A histidine on a loop of the IrrE N-terminal-like domain-containing protein marks the site considered here. Beside it lie a proline, strands bearing nonpolar side chains and an acidic loop. A 92-residue minibinder meets this surface with its helices 1, 3 and 4. All structures and effects on binding described here come from computation, and none has been measured.

Target sequence: MSRYENIMMANDNLCITETCHLPNKLSGVTLDDMIFIKDSLNRMHKLETLAEEIAHLHITYGDIRDQTKLINRKFELKARRYAYEKLITLQGIIDAFHSGACNLYEIALFFEVSKSYVLDAIEHYKMKYGLSTYHNGYVIKFEPLQVFEHKNIE

Starting binder: LPMRNEGDTREEAKESAQDLIDKIKENLPPEMEEFVEELEEMAREADDEEEAQFVILLSLALLSMQDQGVDPVKAVEYFRSIAERFKEYRRQ

Co-folded model of the target and the binder:
């Protein structure tokens, strides 16, 4: 089962609908507990968009005043950054390297996202942690993306 | 690339809202007629892009519930409450 389908099943409390009725060039929108995804997107873009729309819900914490601002660019950027960490977790990066992914293309395949999405997620992590961070016994470096086991350093 | 906010000028958003409202009207239950007229007025009277985009969102949600066969009385009650919360937000 794809990551997209798994996320939809994990959020069965939400009304997630693919639609051809989205106006202009909108890929997705969120209103209250309803999420609309443009049905013409490729699978990678649908996953990325769904994660971003779910992030809109988390960022608002159910505050209706913030929900009425879900379309403006400021909230879109915050939701996008939150979604990076939900789709491309630090543990997921460790798991990707353990599976043998050794380049951008293979990492993107592991996460089922576009290569540009991986690059944007790494840039987000660099802004947040700097050049490296520690997670579950591993050092993760972000420039270039590398994973090193820390247990021999302790 | 999603260009979400750049594609929704006020007039484009109002046109999109009206297109969605027109689709809702194709199979309009009597219980929804008054609310859909209110929604149409909100689209025409939108002061800025935010108001027009809210009408788009509400129209999308209404159309989706109509396609799913949700009870039209409950749908109107739910969306009227959302519309009132948005109006209160805009007054601040």
């Amino acid at each position: 089962m794809s990551r997209y389908e798994n996320i939809m099943m994990a959020n069965d409390n939400l009304c997630i609908t693919e639609t051809c009725h989205l106006p202009n060039k909108l890929s997705g929108v969120t209103l209250d507990d309803m999420i609309f995804i443009k049905d013409s997107l490729n699978r990678m873009h649908k996953l990325e968009t769904l994660a971003e729309e779910i992030a809109h819900l988390h960022i608002t914490y159910g505050d209706i005043r913030d929900q009425t601002k879900l379309i403006n660019r400021k909230f879109e950027l915050k939701a996008r950054r939150y979604a990076y960490e939900k789709l491309i977790t630090l543990q997921g990066i460790i798991d990707a390297f353990h599976s043998g992914a050794c380049n951008l293309y293979e990492i993107a395949l592991f996460f089922e996202v576009s290569k540009s999405y991986v690059l944007d997620a790494i840039e987000h992590y660099k802004m947040k942690y700097g050049l490296s961070t520690y997670h579950n016994g591993y050092v993760i470096k972000f420039e270039p993306l590398q994973v090193f086991e820390h247990k021999n350093i302790e | 690339l999603p260009m979400r906010n750049e594609g929704d000028t006020r007039e484009e958003a109002k046109e999109s809202a009206q297109d969605l409202i027109d689709k809702i009207k194709e199979n309009l239950p009597p219980e929804m007629e008054e609310f859909v007229e209110e929604l149409e007025e909100m689209a025409r009277e939108a002061d800025d892009e935010e108001e027009a985009q809210f009408v788009i969102l509400l129209s999308l949600a209404l159309l989706s519930m109509q396609d799913q066969g949700v009870d039209p009385v409950k749908a109107v009650e739910y969306f009227r409450s959302i519309a009132e919360r948005f109006k209160e937000y805009r007054r601040q």

Each mutant is compared with the parent sequence, meaning the best design up to that point. The first carries S64L in helix 3, where the binder's serine rests against target Phe36. Predicted binding is essentially unchanged, and serine stays. Leucine also reaches target Thr19, but the binder shifts and gives up contacts with target His21 and Pro23, which may cancel the gain.

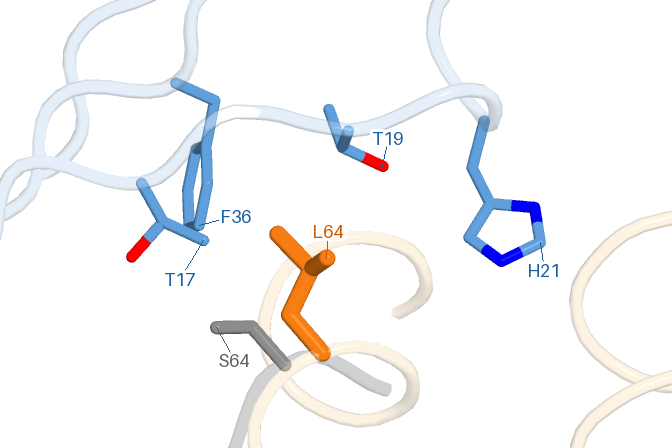
S64L beside target Thr17, Thr19, His21 and Phe36, with the old side chain gray, the new one orange and target residues blue. The close-ups each come from a single predicted structure, whose polar contacts are dashed; some don't hold up in repeat predictions, and the text doesn't count them.

S16Q lengthens a helix 1 serine that lies against target Pro23. Predicted binding is improved, and the mutant becomes the parent sequence. Glutamine only grazes the proline, so the benefit probably comes from an accompanying shift, in which binder Arg85 forms a salt bridge with target Asp32 and binder Tyr78 a hydrogen bond with target Asp33.

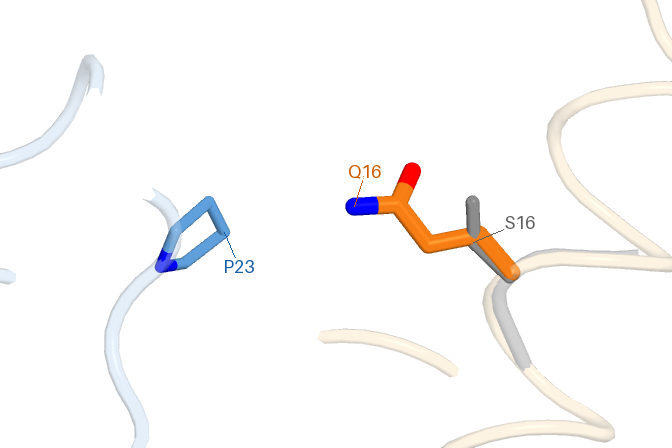
S16Q near target Pro23, with the old binder laid onto the new pose.

In helix 1, D8I replaces an aspartate that now has no steady partner on the target. The mutation is predicted to be neutral and is not kept. Isoleucine merely brushes target Ile71, presumably burying too little surface to matter.

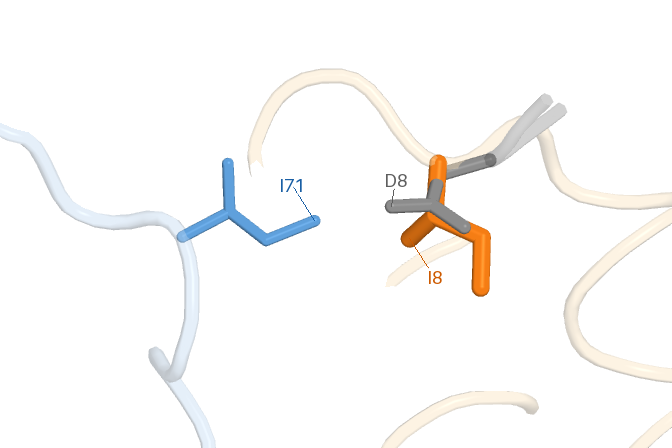
D8I near target Ile71, with the old binder laid onto the new pose.

E50K reverses the charge of a helix 3 glutamate in light contact with target Arg65, Thr68 and Lys69. Predicted binding is reduced. The mutant cannot be placed reliably on the target, although repulsion between lysine and this basic patch is a plausible cause.

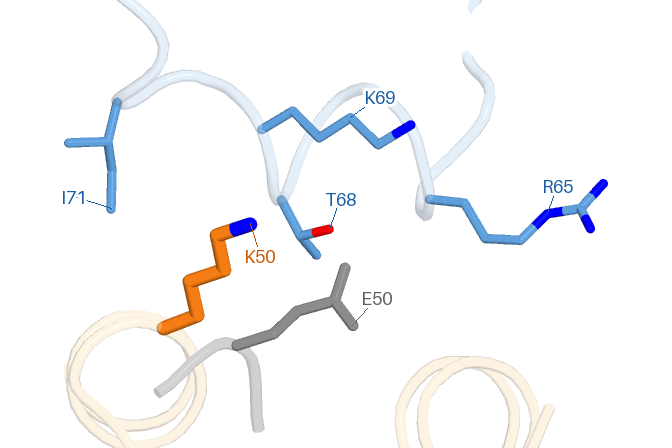
E50K with target Arg65, Thr68, Lys69 and Ile71.

Binder Arg85, in helix 4, pairs with target Asp32 and leans on target Ile64. Its mutation R85H is predicted to be strongly deleterious, and no dependable model of the complex emerges. Histidine, shorter and mostly uncharged, is unlikely to sustain the salt bridge.

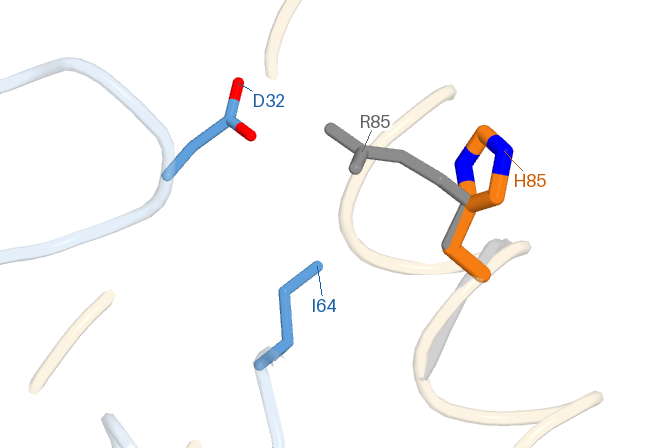
R85H laid onto the earlier pose, with target Asp32 and Ile64.

R85M exchanges the same arginine, partner of target Asp32 and Ile64, for a flexible nonpolar chain. The mutant is far inferior by the score, and its placement is again uncertain. Methionine can mimic the hydrocarbon stem of arginine, so the results together suggest that the charged tip is what counts.

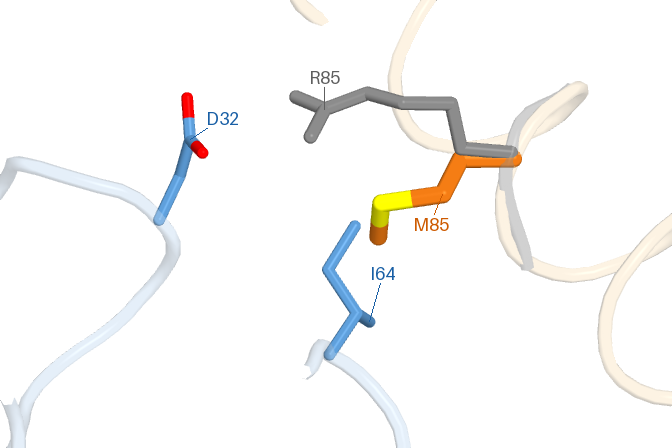
R85M laid onto the earlier pose, with target Asp32 and Ile64.

D67E adds a methylene group to a helix 3 aspartate that touches target His21 and hydrogen bonds to it. Predicted binding is about unchanged, and aspartate remains. Glutamate keeps the hydrogen bond, so a carboxylate at either length appears to serve.

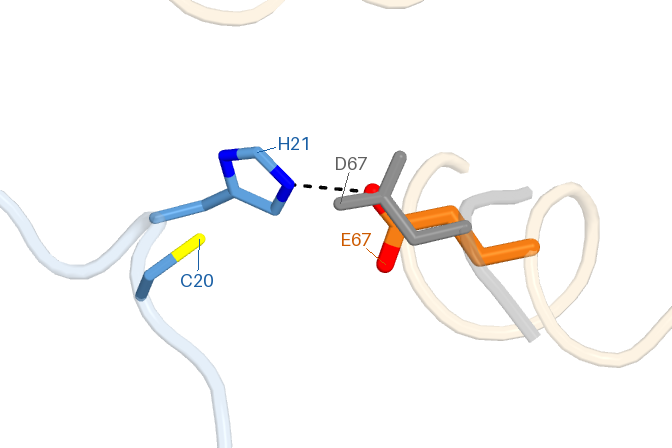
D67E with target Cys20 and His21.

I56F puts an aromatic ring in helix 3, where the binder's isoleucine contacts target Ile71. Predicted binding is greatly improved, and the mutation joins S16Q in the parent sequence. Phenylalanine lies against target Pro23, Leu26 and Leu70, while binder Met65 gains contact with target Cys15 and Phe36. The broad ring probably bridges nonpolar groups on separate loops that isoleucine cannot span.

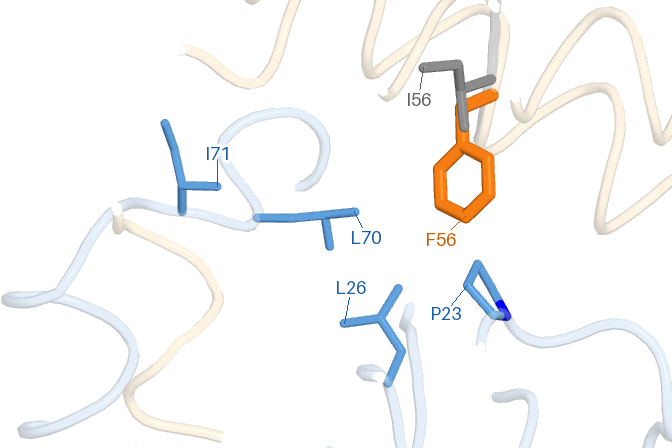
I56F among target Pro23, Leu26, Leu70 and Ile71.

Binder Ser64 now hydrogen bonds to target Thr19 as well as touching target Phe36. Here S64V is predicted to be neutral and is not adopted. Valine meets target Thr17, Thr19 and Phe36, and the added packing may compensate for the missing hydroxyl.

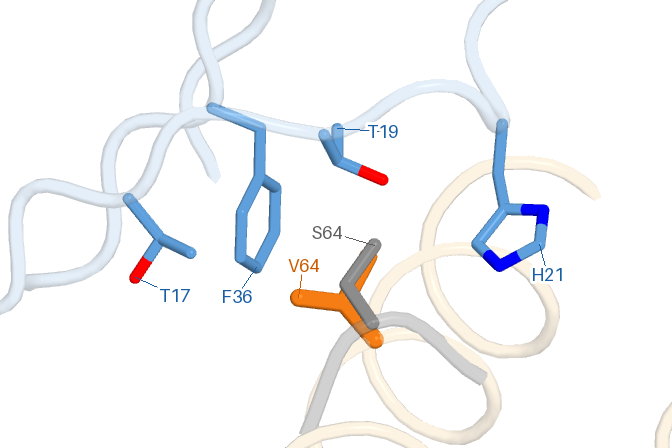
S64V with target Thr17, Thr19, His21 and Phe36.

D67H substitutes an imidazole for the binder carboxylate that hydrogen bonds to target His21. By the score, this mutant is inferior. The new ring scarcely reaches that histidine, and the binder moves, drawing its Leu60 away from target His21 and Leu22. Since glutamate is tolerated, the lost hydrogen bond is a likely cause.

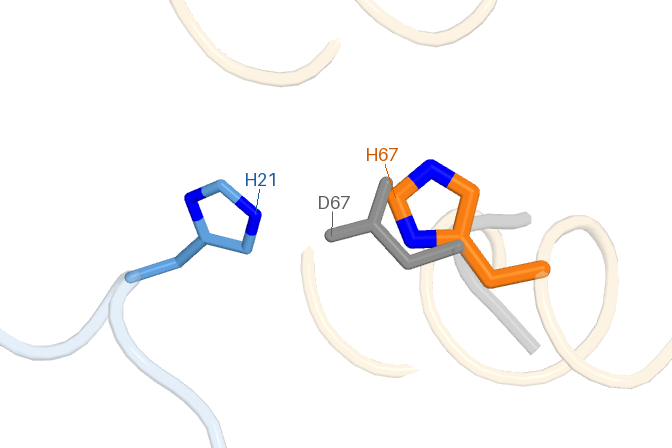
D67H beside target His21.

K23I alters a helix 1 lysine at the fringe of target His21. Predicted binding is reduced. Isoleucine is just as peripheral, so its own contacts do not explain the result. The cost may lie in a shift that again parts binder Leu60 from target His21 and Leu22, and also binder Phe56 from target Leu26.

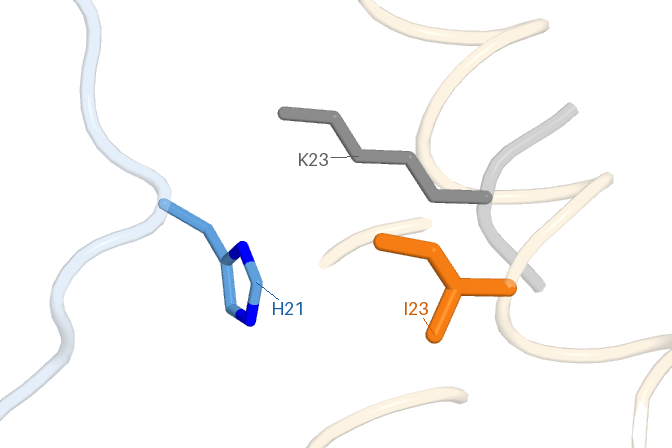
K23I beside target His21.

In helix 4, I82H replaces an isoleucine seated against target Asp32 and Ile64. The predicted effect is strongly deleterious. Histidine retains both neighbors and even hydrogen bonds to the aspartate, but the binder is displaced, losing the bond from its Ser64 to target Thr19 and the contacts of its Met65 with target Cys15 and Phe36. A new hydrogen bond apparently cannot repay a poorer fit elsewhere.

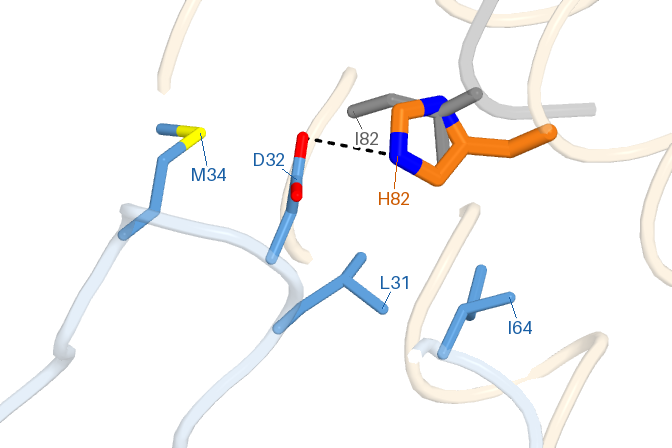
I82H with target Leu31, Asp32, Met34 and Ile64.

L20H changes a helix 1 leucine that only skims target His21. The mutant is superior by the score and becomes the parent sequence. The new histidine hydrogen bonds to the backbone of target His21, with no other contacts altered. A directed polar bond seems to suit this loop better than a loose nonpolar contact.

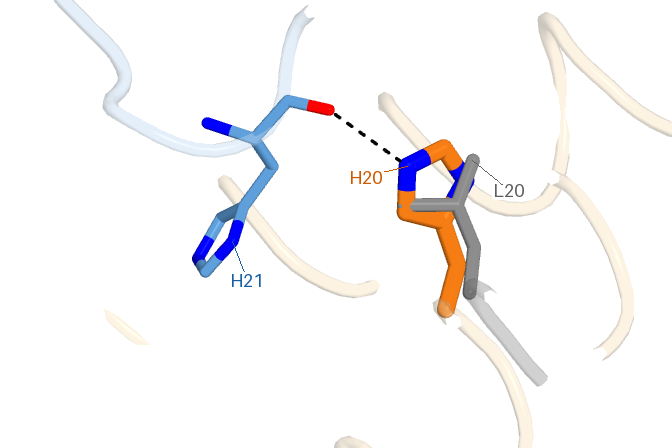
L20H beside target His21.

S64V is next made in this parent sequence, where the serine still bonds to target Thr19 and touches target Phe36. This time predicted binding is reduced. Valine contacts both residues but lacks the hydrogen bond and, unlike before, misses target Thr17. Binder Glu49, Glu50 and Met65 also lose contacts, so the loss of the hydroxyl may now go uncompensated.

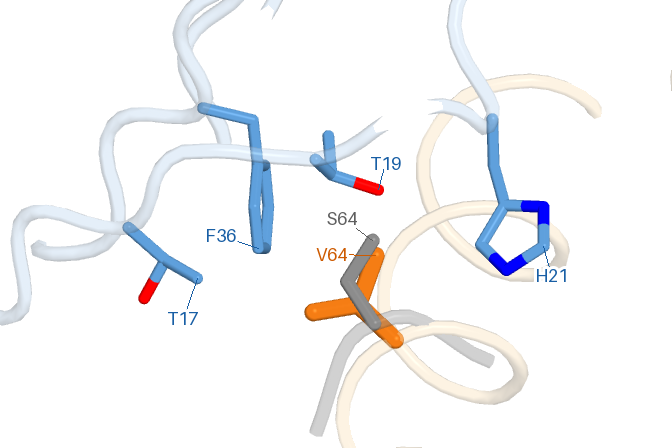
S64V with target Thr17, Thr19, His21 and Phe36.

F79L shrinks a helix 4 phenylalanine that rests on target Met34. The mutation is predicted to be deleterious. Leucine hardly reaches the methionine, and although binder Ala61 now touches it, that small side chain probably cannot stand in for the ring.

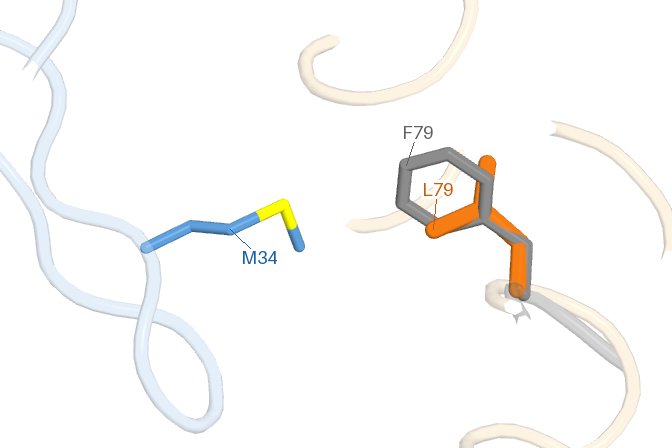
F79L beside target Met34.

N5A trims an asparagine in a binder loop, where it makes no lasting target contact. The mutant is inferior by the score. Alanine lightly touches target Leu26 and Val29, which does not account for the outcome. The binder also shifts, gaining contacts near its amino terminus while losing others along helix 3, perhaps an unfavorable exchange.

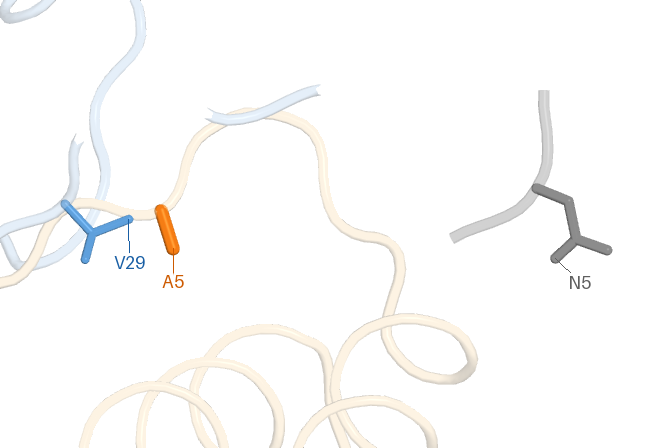
N5A near target Val29, with the old binder laid onto the new pose.

Q16H replaces the helix 1 glutamine, which by now sits against target Pro23. Predicted binding is reduced. Histidine keeps that contact, but the binder moves and its Phe54 leaves target Ile64 and Thr68 for target Leu31. Serine, glutamine and histidine can all touch the proline, so this position seems to act through the seating of the whole binder.

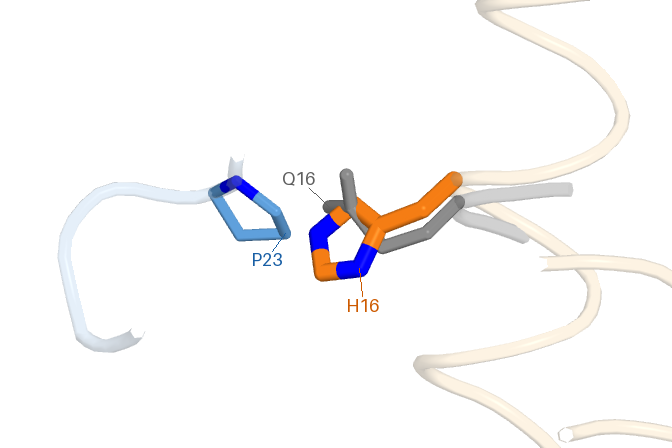
Q16H beside target Pro23.

The best design of the series combines S16Q, I56F and L20H. It is far superior to the starting binder by the score, and its interface is modelled with confidence.

Final binder: LPMRNEGDTREEAKEQAQDHIDKIKENLPPEMEEFVEELEEMAREADDEEEAQFVFLLSLALLSMQDQGVDPVKAVEYFRSIAERFKEYRRQ

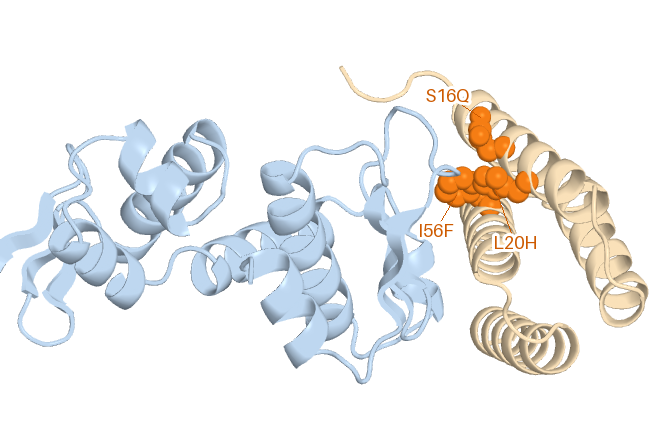
The final complex, with the target pale blue, the binder pale orange and side chains that differ from the start as orange spheres.

The predictions favor a binder whose helix 3 presents a largely nonpolar face. An aromatic ring at position 56 spans target Pro23, Leu26 and Leu70, binder Leu57 covers target Val29 and Leu31, and binder Leu60 meets target His21 and Leu22. Polar groups are preferred around this core: histidine at position 20 for the backbone of target His21, a carboxylate at 67 for the same residue, serine at 64 for target Thr19, and glutamine at 16 beside target Pro23. On helix 4, they favor arginine at 85 opposite target Asp32, isoleucine at 82 against target Ile64, and phenylalanine at 79 over target Met34.

The largest predicted penalties follow removal of binder Arg85 or the introduction of histidine at 82. The predictions also disfavor a positive charge at position 50, facing target Arg65 and Lys69, and peripheral mutations such as K23I and N5A that unseat contacts elsewhere.